Side-chain swaps in a minibinder against a Eubacteriales helix-turn-helix domain

The target is a helix-turn-helix domain from Eubacteriales.

Target sequence: MKTEKKEINIQIGKRLQTARENSGYTQEVFAETLDVGVEHYRKIESGVYGLQPEKMLILYEKYRIEPTYLVTGDTNHKVDIELFLANCSREERDAFIDRMLAYMRKLMTGR

Starting binder, 73 residues: SDEARLKAETVAFLRSQFIKYNPDASPEAIAAYERFVSRVLDIISEEFRVPREAGDEEKQLELADENEAFLRQ

In silico complex, binder last:
Amino acid sequence: MKTEKKEINIQIGKRLQTARENSGYTQEVFAETLDVGVEHYRKIESGVYGLQPEKMLILYEKYRIEPTYLVTGDTNHKVDIELFLANCSREERDAFIDRMLAYMRKLMTGR
Amino acid sequence: SDEARLKAETVAFLRSQFIKYNPDASPEAIAAYERFVSRVLDIISEEFRVPREAGDEEKQLELADENEAFLRQ
């Protein structure tokens, strides 16, 4: 049981590390955000400690790191997008995609 | 801010578009759609934050291409 629990913590820790690096923040910043010491945080990333559910919610609210990604490796918003698009007419799908692309373009140019 | 305004305008547009294509949608369905769109836009905006702050135009274009490929699959 501890070995199985430790393996899930290792996977969560690896995904947390990946998400943090992609967000551009240091371990020190994430430790501060989660109100833990840096060494404690490093043990979370290595899987020695588990990541508590309330801390996952803090990470989502602050950094948009999805709890389902941390726990399972799945990205729920992509699944939700796929389901929405699969149920659209071609016209609704094309309109949605066009608007999403316009949003990203404006993020890049500020226009 | 400009980004917050952009998000609000995009959510409002997509909400009205959803109602246009789904005229029988309940208020609960419209609210759920609005939450879904808001969540998606927040995640996209955060993906673009790091390369945007770094001035990394190439990475921003790569992210846009990856998102487009996903949406069009």

Every structure and binding outcome here comes from computation, and nothing has been measured.

The first candidate introduces E46V into the binder's second helix and is predicted to improve binding. The glutamate lies against the target's Y63 and R64, whereas the valine settles onto target T68, V71 and T72. Nearby, binder I43 shifts from target E66 to T68 and D74, binder R39 gains a salt bridge to D74, and binder D42 gives up its bridge to R64. A compact nonpolar side chain probably suits the methyl groups of this threonine and valine patch better than a carboxylate does. This design becomes the current lead.

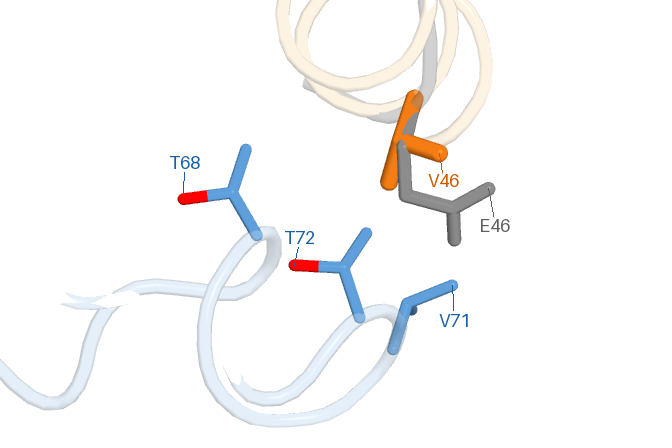
E46V beside target T68, V71 and T72, with the old binder laid onto the new pose, the old side chain gray, the new one orange and target residues blue. Only one of the repeated predictions is pictured each time, with dashes for its possible hydrogen bonds; the description keeps to bonds found in a majority of the models.

If Y33W, V46A and E47L go in together, the current lead is expected to remain by far the better binder. In the lead, Y33 rests on target F84, V46 fills its new patch and E47 touches target T68, all from the second helix. The candidate has no reliable bound structure, so its contacts can't be read. Extra bulk at 33, less coverage at 46 and a lost charge at 47 are all possible causes, and none is kept.

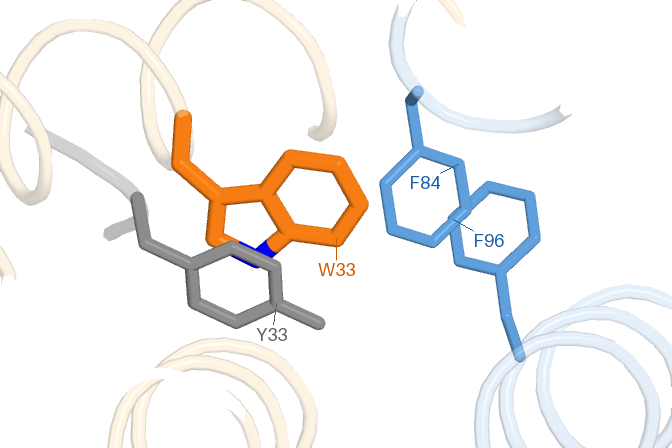
Y33W shown with target F84 and F96.

With K7R, Y21F and F48Y, predicted binding is better than that of the current lead. In the first helix, position 7 only grazes target Y103 as either lysine or arginine, and position 21 stays against target E91 and E92 without its hydroxyl. In the second helix, Y48 covers target M104, L107 and M108 just as the phenylalanine does. Elsewhere, binder L71 picks up M104, while Q17 and Q60 ease off target A95 and M108. These small changes don't explain the gain or single out a swap. All three carry forward in the new lead.

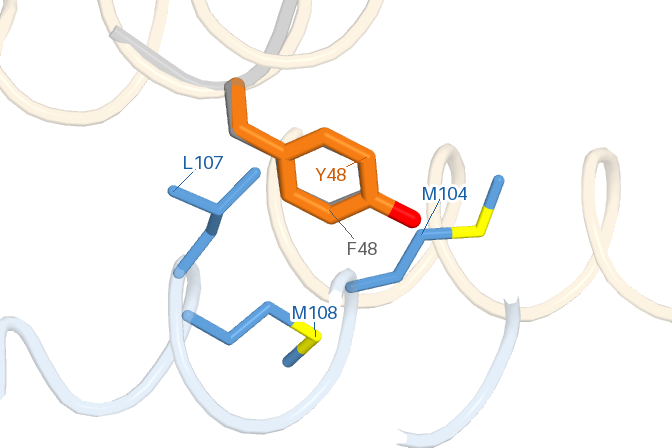
F48Y shown with target M104, L107 and M108.

E47A is likely to be very detrimental to binding relative to the current lead. The glutamate sits against target T68 from the second helix, and with alanine there is no dependable pose. That modest contact hardly explains so large a loss. Both candidates that make position 47 nonpolar lose their pose, so its polarity or charge may matter, though only this one tests the position alone. E47 stays.

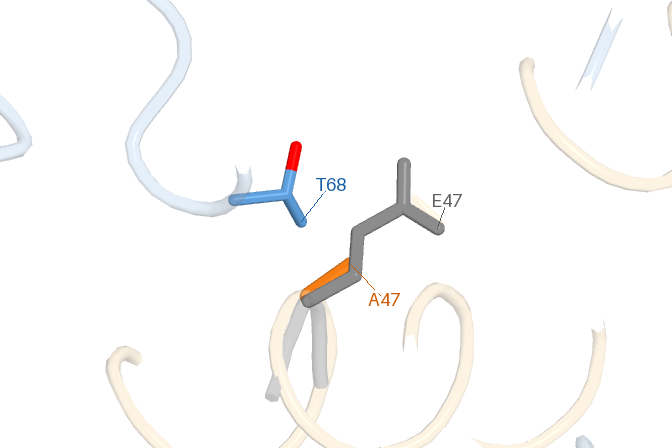
E47A near target T68, with the variant laid onto the earlier design's pose.

Introducing D56N, A64V and F70H is predicted to impair binding severely. In the lead, D56 touches target L57 from the loop before the third helix. On that helix, A64 meets target M108, and F70 lies across target K78, I81 and E82. The candidate can't be placed on the target with confidence. Histidine is more polar than phenylalanine and the branched valine is a poorer helix former than alanine, but the blame can't be assigned to any one swap. The lead is unchanged.

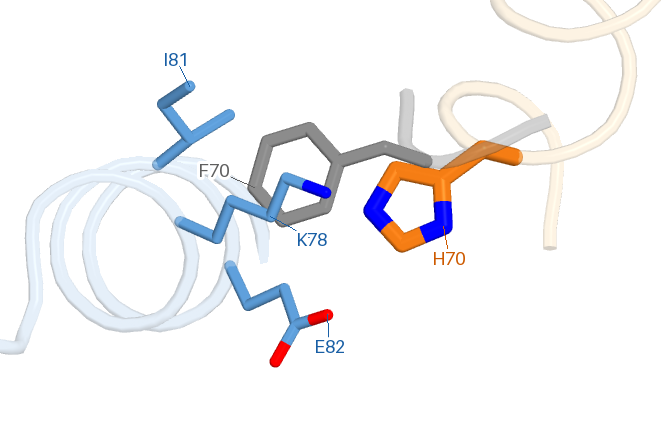
F70H shown with target K78, I81 and E82.

Should E3W, F13D and E68Y be made, the current lead is predicted to stay well ahead. In the first helix, W3 keeps the contact with target L107, and D13 still touches target R99 while adding a salt bridge to it. In the third, Y68 keeps target L101. Binder T10 even gains a hydrogen bond to R99. However, binder I44 and L71 both lose target M104, and V46 loses target T72. The new polar contacts may not pay for looser nonpolar packing, though the swaps can't be judged separately. All are dropped.

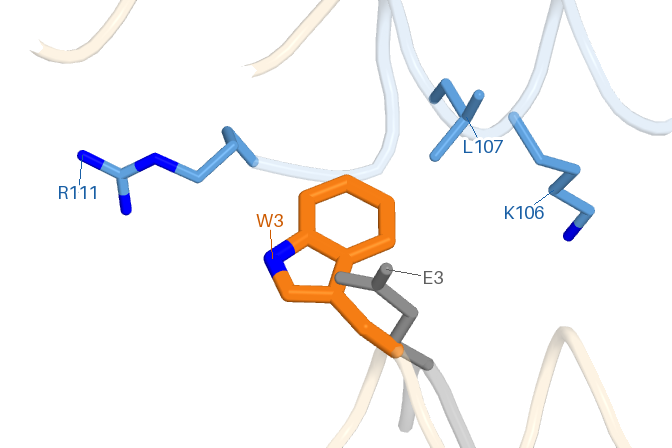
E3W shown with target K106, L107 and R111.

After I43K, modelled binding is much worse than that of the current lead. The isoleucine, in the second helix, fits against target T68, D74 and H77. The lysine keeps D74 and H77, forming a salt bridge to D74 and a hydrogen bond to the backbone of target T75, but it leaves T68. Binder R39 also loses its own bridge to D74, and V46 comes away from T68 and V71. The lysine seems to take over an existing charge partner while disturbing the nonpolar cluster next door. I43 remains.

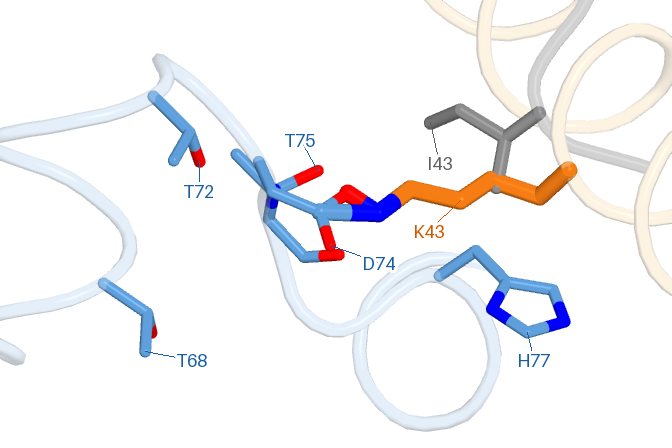
I43K shown with target T68, T72, D74, T75 and H77.

Together, L6N, T10S and R39K are likely to do considerable harm to binding. In the first helix, L6 and T10 both lean on target Y103. N6 keeps only target K106, and S10 merely brushes R99 and Y103. In the second helix, R39 bridges to target D74 and D80, while K39 finds no consistent partner. Arginine's broad charged head can span neighboring carboxylates more easily than lysine's amine, but the thinner cover on Y103 could matter just as much. The lead stands.

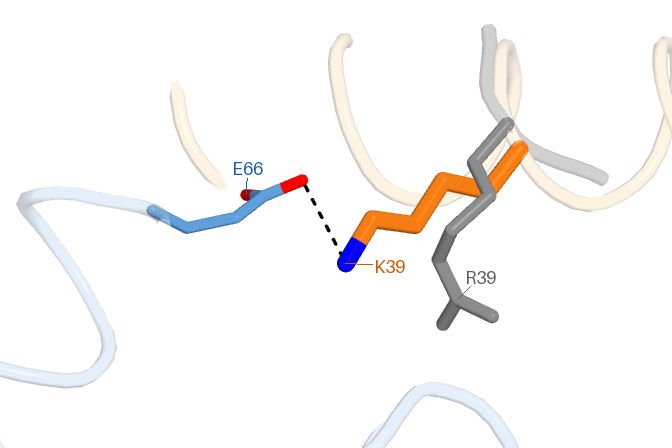
R39K near target E66, with the old binder laid onto the new pose.

On its own, L71S is predicted to weaken binding sharply. From near the end of the third helix, the leucine reaches into a greasy surface formed by target I97, L101 and M104. The serine version yields no trustworthy complex. A short polar side chain presumably leaves that surface uncovered and offers a hydroxyl where there is little to pair with it. L71 is retained.

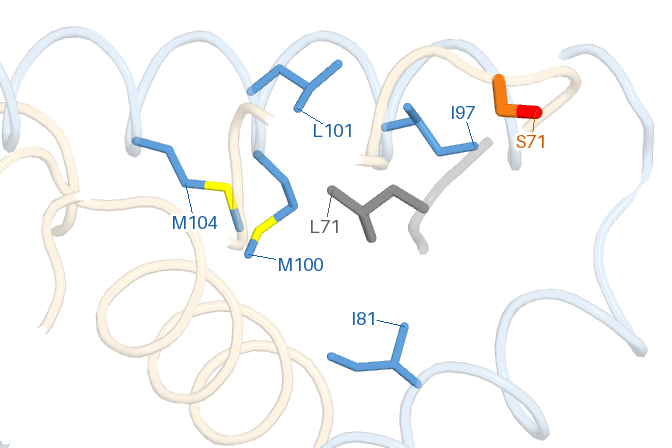
L71S near target I81, I97, M100, L101 and M104, with the variant laid onto the earlier design's pose.

If A54T goes ahead, the current lead is expected to be much the stronger binder. The alanine, at the end of the second helix, sits against target P53 and E54. Threonine makes no lasting contact there, and binder D56 lets go of target L57 too. The spot may be too tight for a branched side chain, or threonine may unsettle the helix end. Alanine stays.

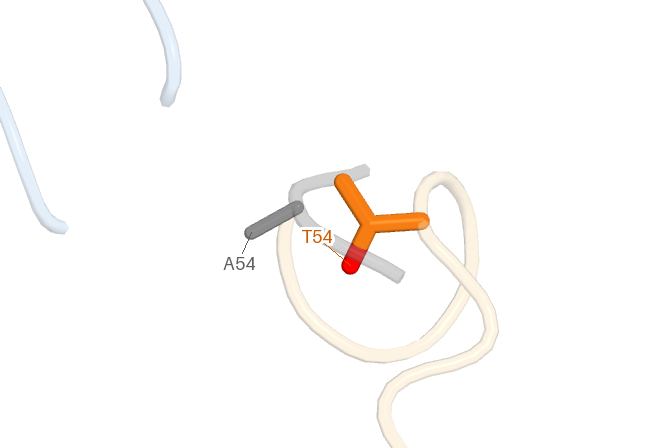
A54T, with the old binder laid onto the new pose and no target residue close enough to draw.

Predicted binding after A64Y is better than that of the current lead. From the third helix, the alanine reaches only target M108. The tyrosine spreads across target L101, M104, R105 and M108 and hydrogen-bonds to R105. Binder L71 loses M104, but Q60 regains M108, K59 meets target L57, and L41 adds a backbone hydrogen bond to target Y103. The ring apparently fills unused space along this mostly nonpolar helix face, with a polar partner conveniently at hand. This is the new lead.

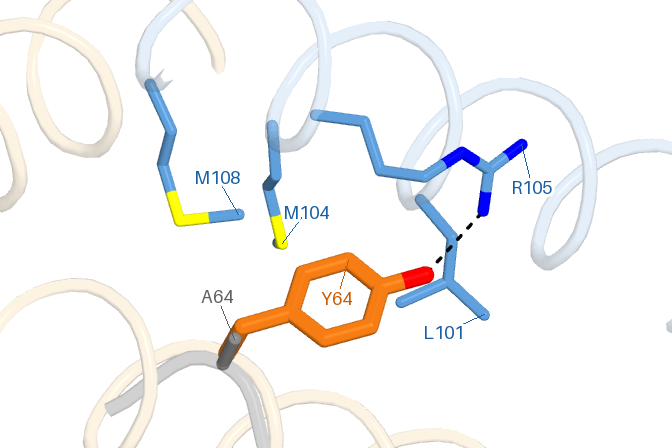
A64Y shown with target L101, M104, R105 and M108.

Y64N is likely to be strongly unfavorable for binding relative to that lead. The asparagine only skims target M104, giving up the tyrosine's broad packing and its hydrogen bond to R105. Binder K59 also loses target Y60 and its salt bridge to target E61. Hydrogen-bonding ability alone seems insufficient here without the ring's reach and nonpolar surface. Y64 stays.

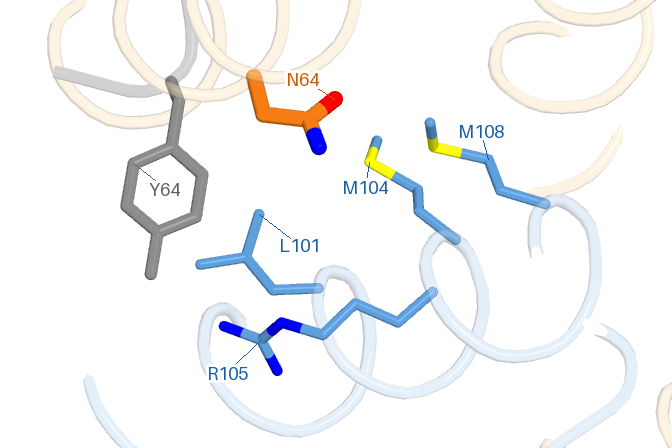
Y64N shown with target L101, M104, R105 and M108.

Introducing R52Q has essentially no predicted effect on binding. The arginine, late in the second helix, hydrogen-bonds to the backbone of target L107, which the glutamine scarcely reaches. Binder L41 loses its backbone bond to target Y103, and K59 leaves target L57 but also escapes the like charge of target R64. Either these changes offset each other or the arginine's bond is worth little. With no gain, the lead keeps R52.

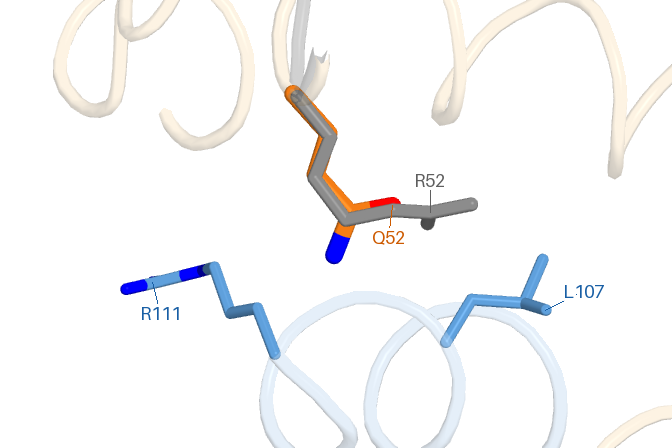
R52Q shown with target L107 and R111.

If V46E restores the original glutamate, the current lead is predicted to be the better binder by a wide margin. The side chain leaves target T68, V71 and T72 and has only glancing contact with target S23, Y63 and R64. Binder I43 loses T68, R39 trades target D74 for E66, and D42 returns to R64. This largely undoes the first rearrangement, supporting the idea that valine holds this stretch of helix on its patch. V46 is kept.

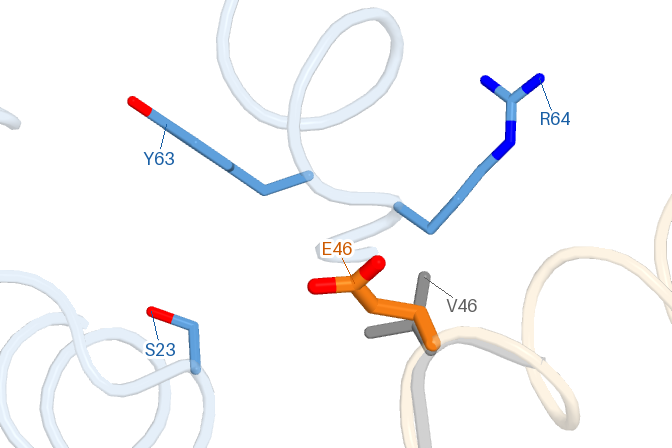
V46E near target S23, Y63 and R64, with the old binder laid onto the new pose.

With L14F, Q17F and V46E, expected binding is far below that of the current lead. In the first helix, F14 adds target M100 to the leucine's F96 and R99. F17 lies against target F84, C88, E92 and F96, where the glutamine hardly reaches A95. But the binder shifts on the target: E46 has no stable contact, binder E3 leaves target L107, and N22 loses its hydrogen bond to E92. Since V46E is very costly alone, this says little about the phenylalanines except that they don't rescue it. Nothing carries forward.

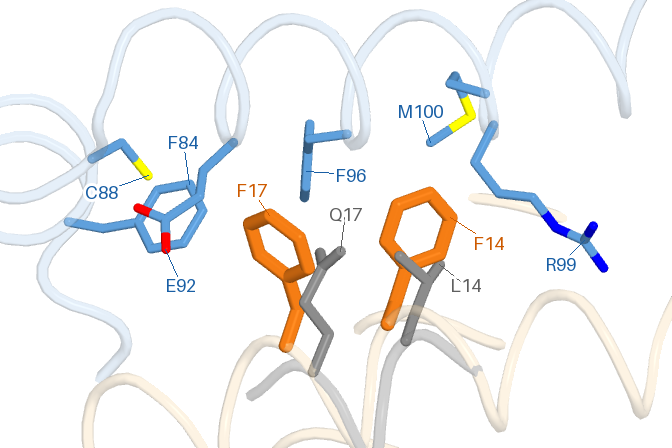
L14F and Q17F with target F84, C88, E92, F96, R99 and M100, with the old binder laid onto the new pose.

L41V is likely to be detrimental to binding, though less drastically. From the second helix, leucine contacts target M100 and Y103. Valine keeps Y103, including the backbone hydrogen bond, but falls short of M100. Binder S45 also loses its hydrogen bond to Y103 and F36 leaves target F96, while F21 gains target A95. Leucine's extra length probably matters, so L41 stays.

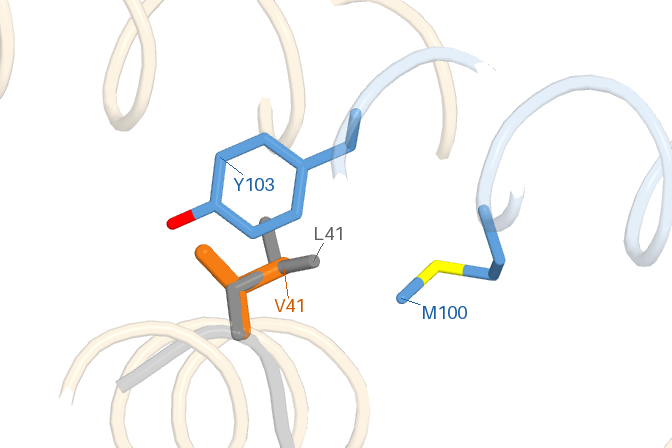
L41V shown with target M100 and Y103.

The best design overall is the A64Y lead, which also carries K7R, Y21F, E46V and F48Y. It is predicted to bind far better than the starting binder, with a confidently modelled interface.

Final sequence: SDEARLRAETVAFLRSQFIKFNPDASPEAIAAYERFVSRVLDIISVEYRVPREAGDEEKQLELYDENEAFLRQ

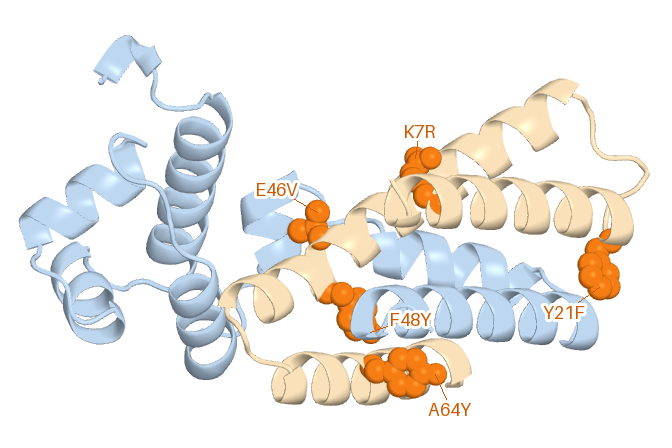
The whole final complex, with the target pale blue, the binder pale orange and side chains that differ from the start as orange spheres.

The predictions favor a binder that covers the target's nonpolar helix faces with well-fitted side chains. Along target I97 to M108, that means a large aromatic at binder position 64, with tyrosine also bonding to R105, and leucines at 41 and 71, backed by I44 and an aromatic at 48. Around target T68, V71 and T72, they favor valine at 46 and isoleucine at 43, with glutamate kept at 47 for reasons the contacts leave unclear. Position 54 does better as alanine than threonine against P53 and E54.

The best model also keeps binder R39 paired with target D74 and D80, L6 and T10 on Y103, and F18, Y33, F36 and F70 around I81 and F84, although none of these is tested alone. Position 52 accepts glutamine. The predictions argue against charges at 43 or 46, small polar residues at 64 or 71, shortening 41, and accepting a new salt bridge at the expense of nonpolar packing.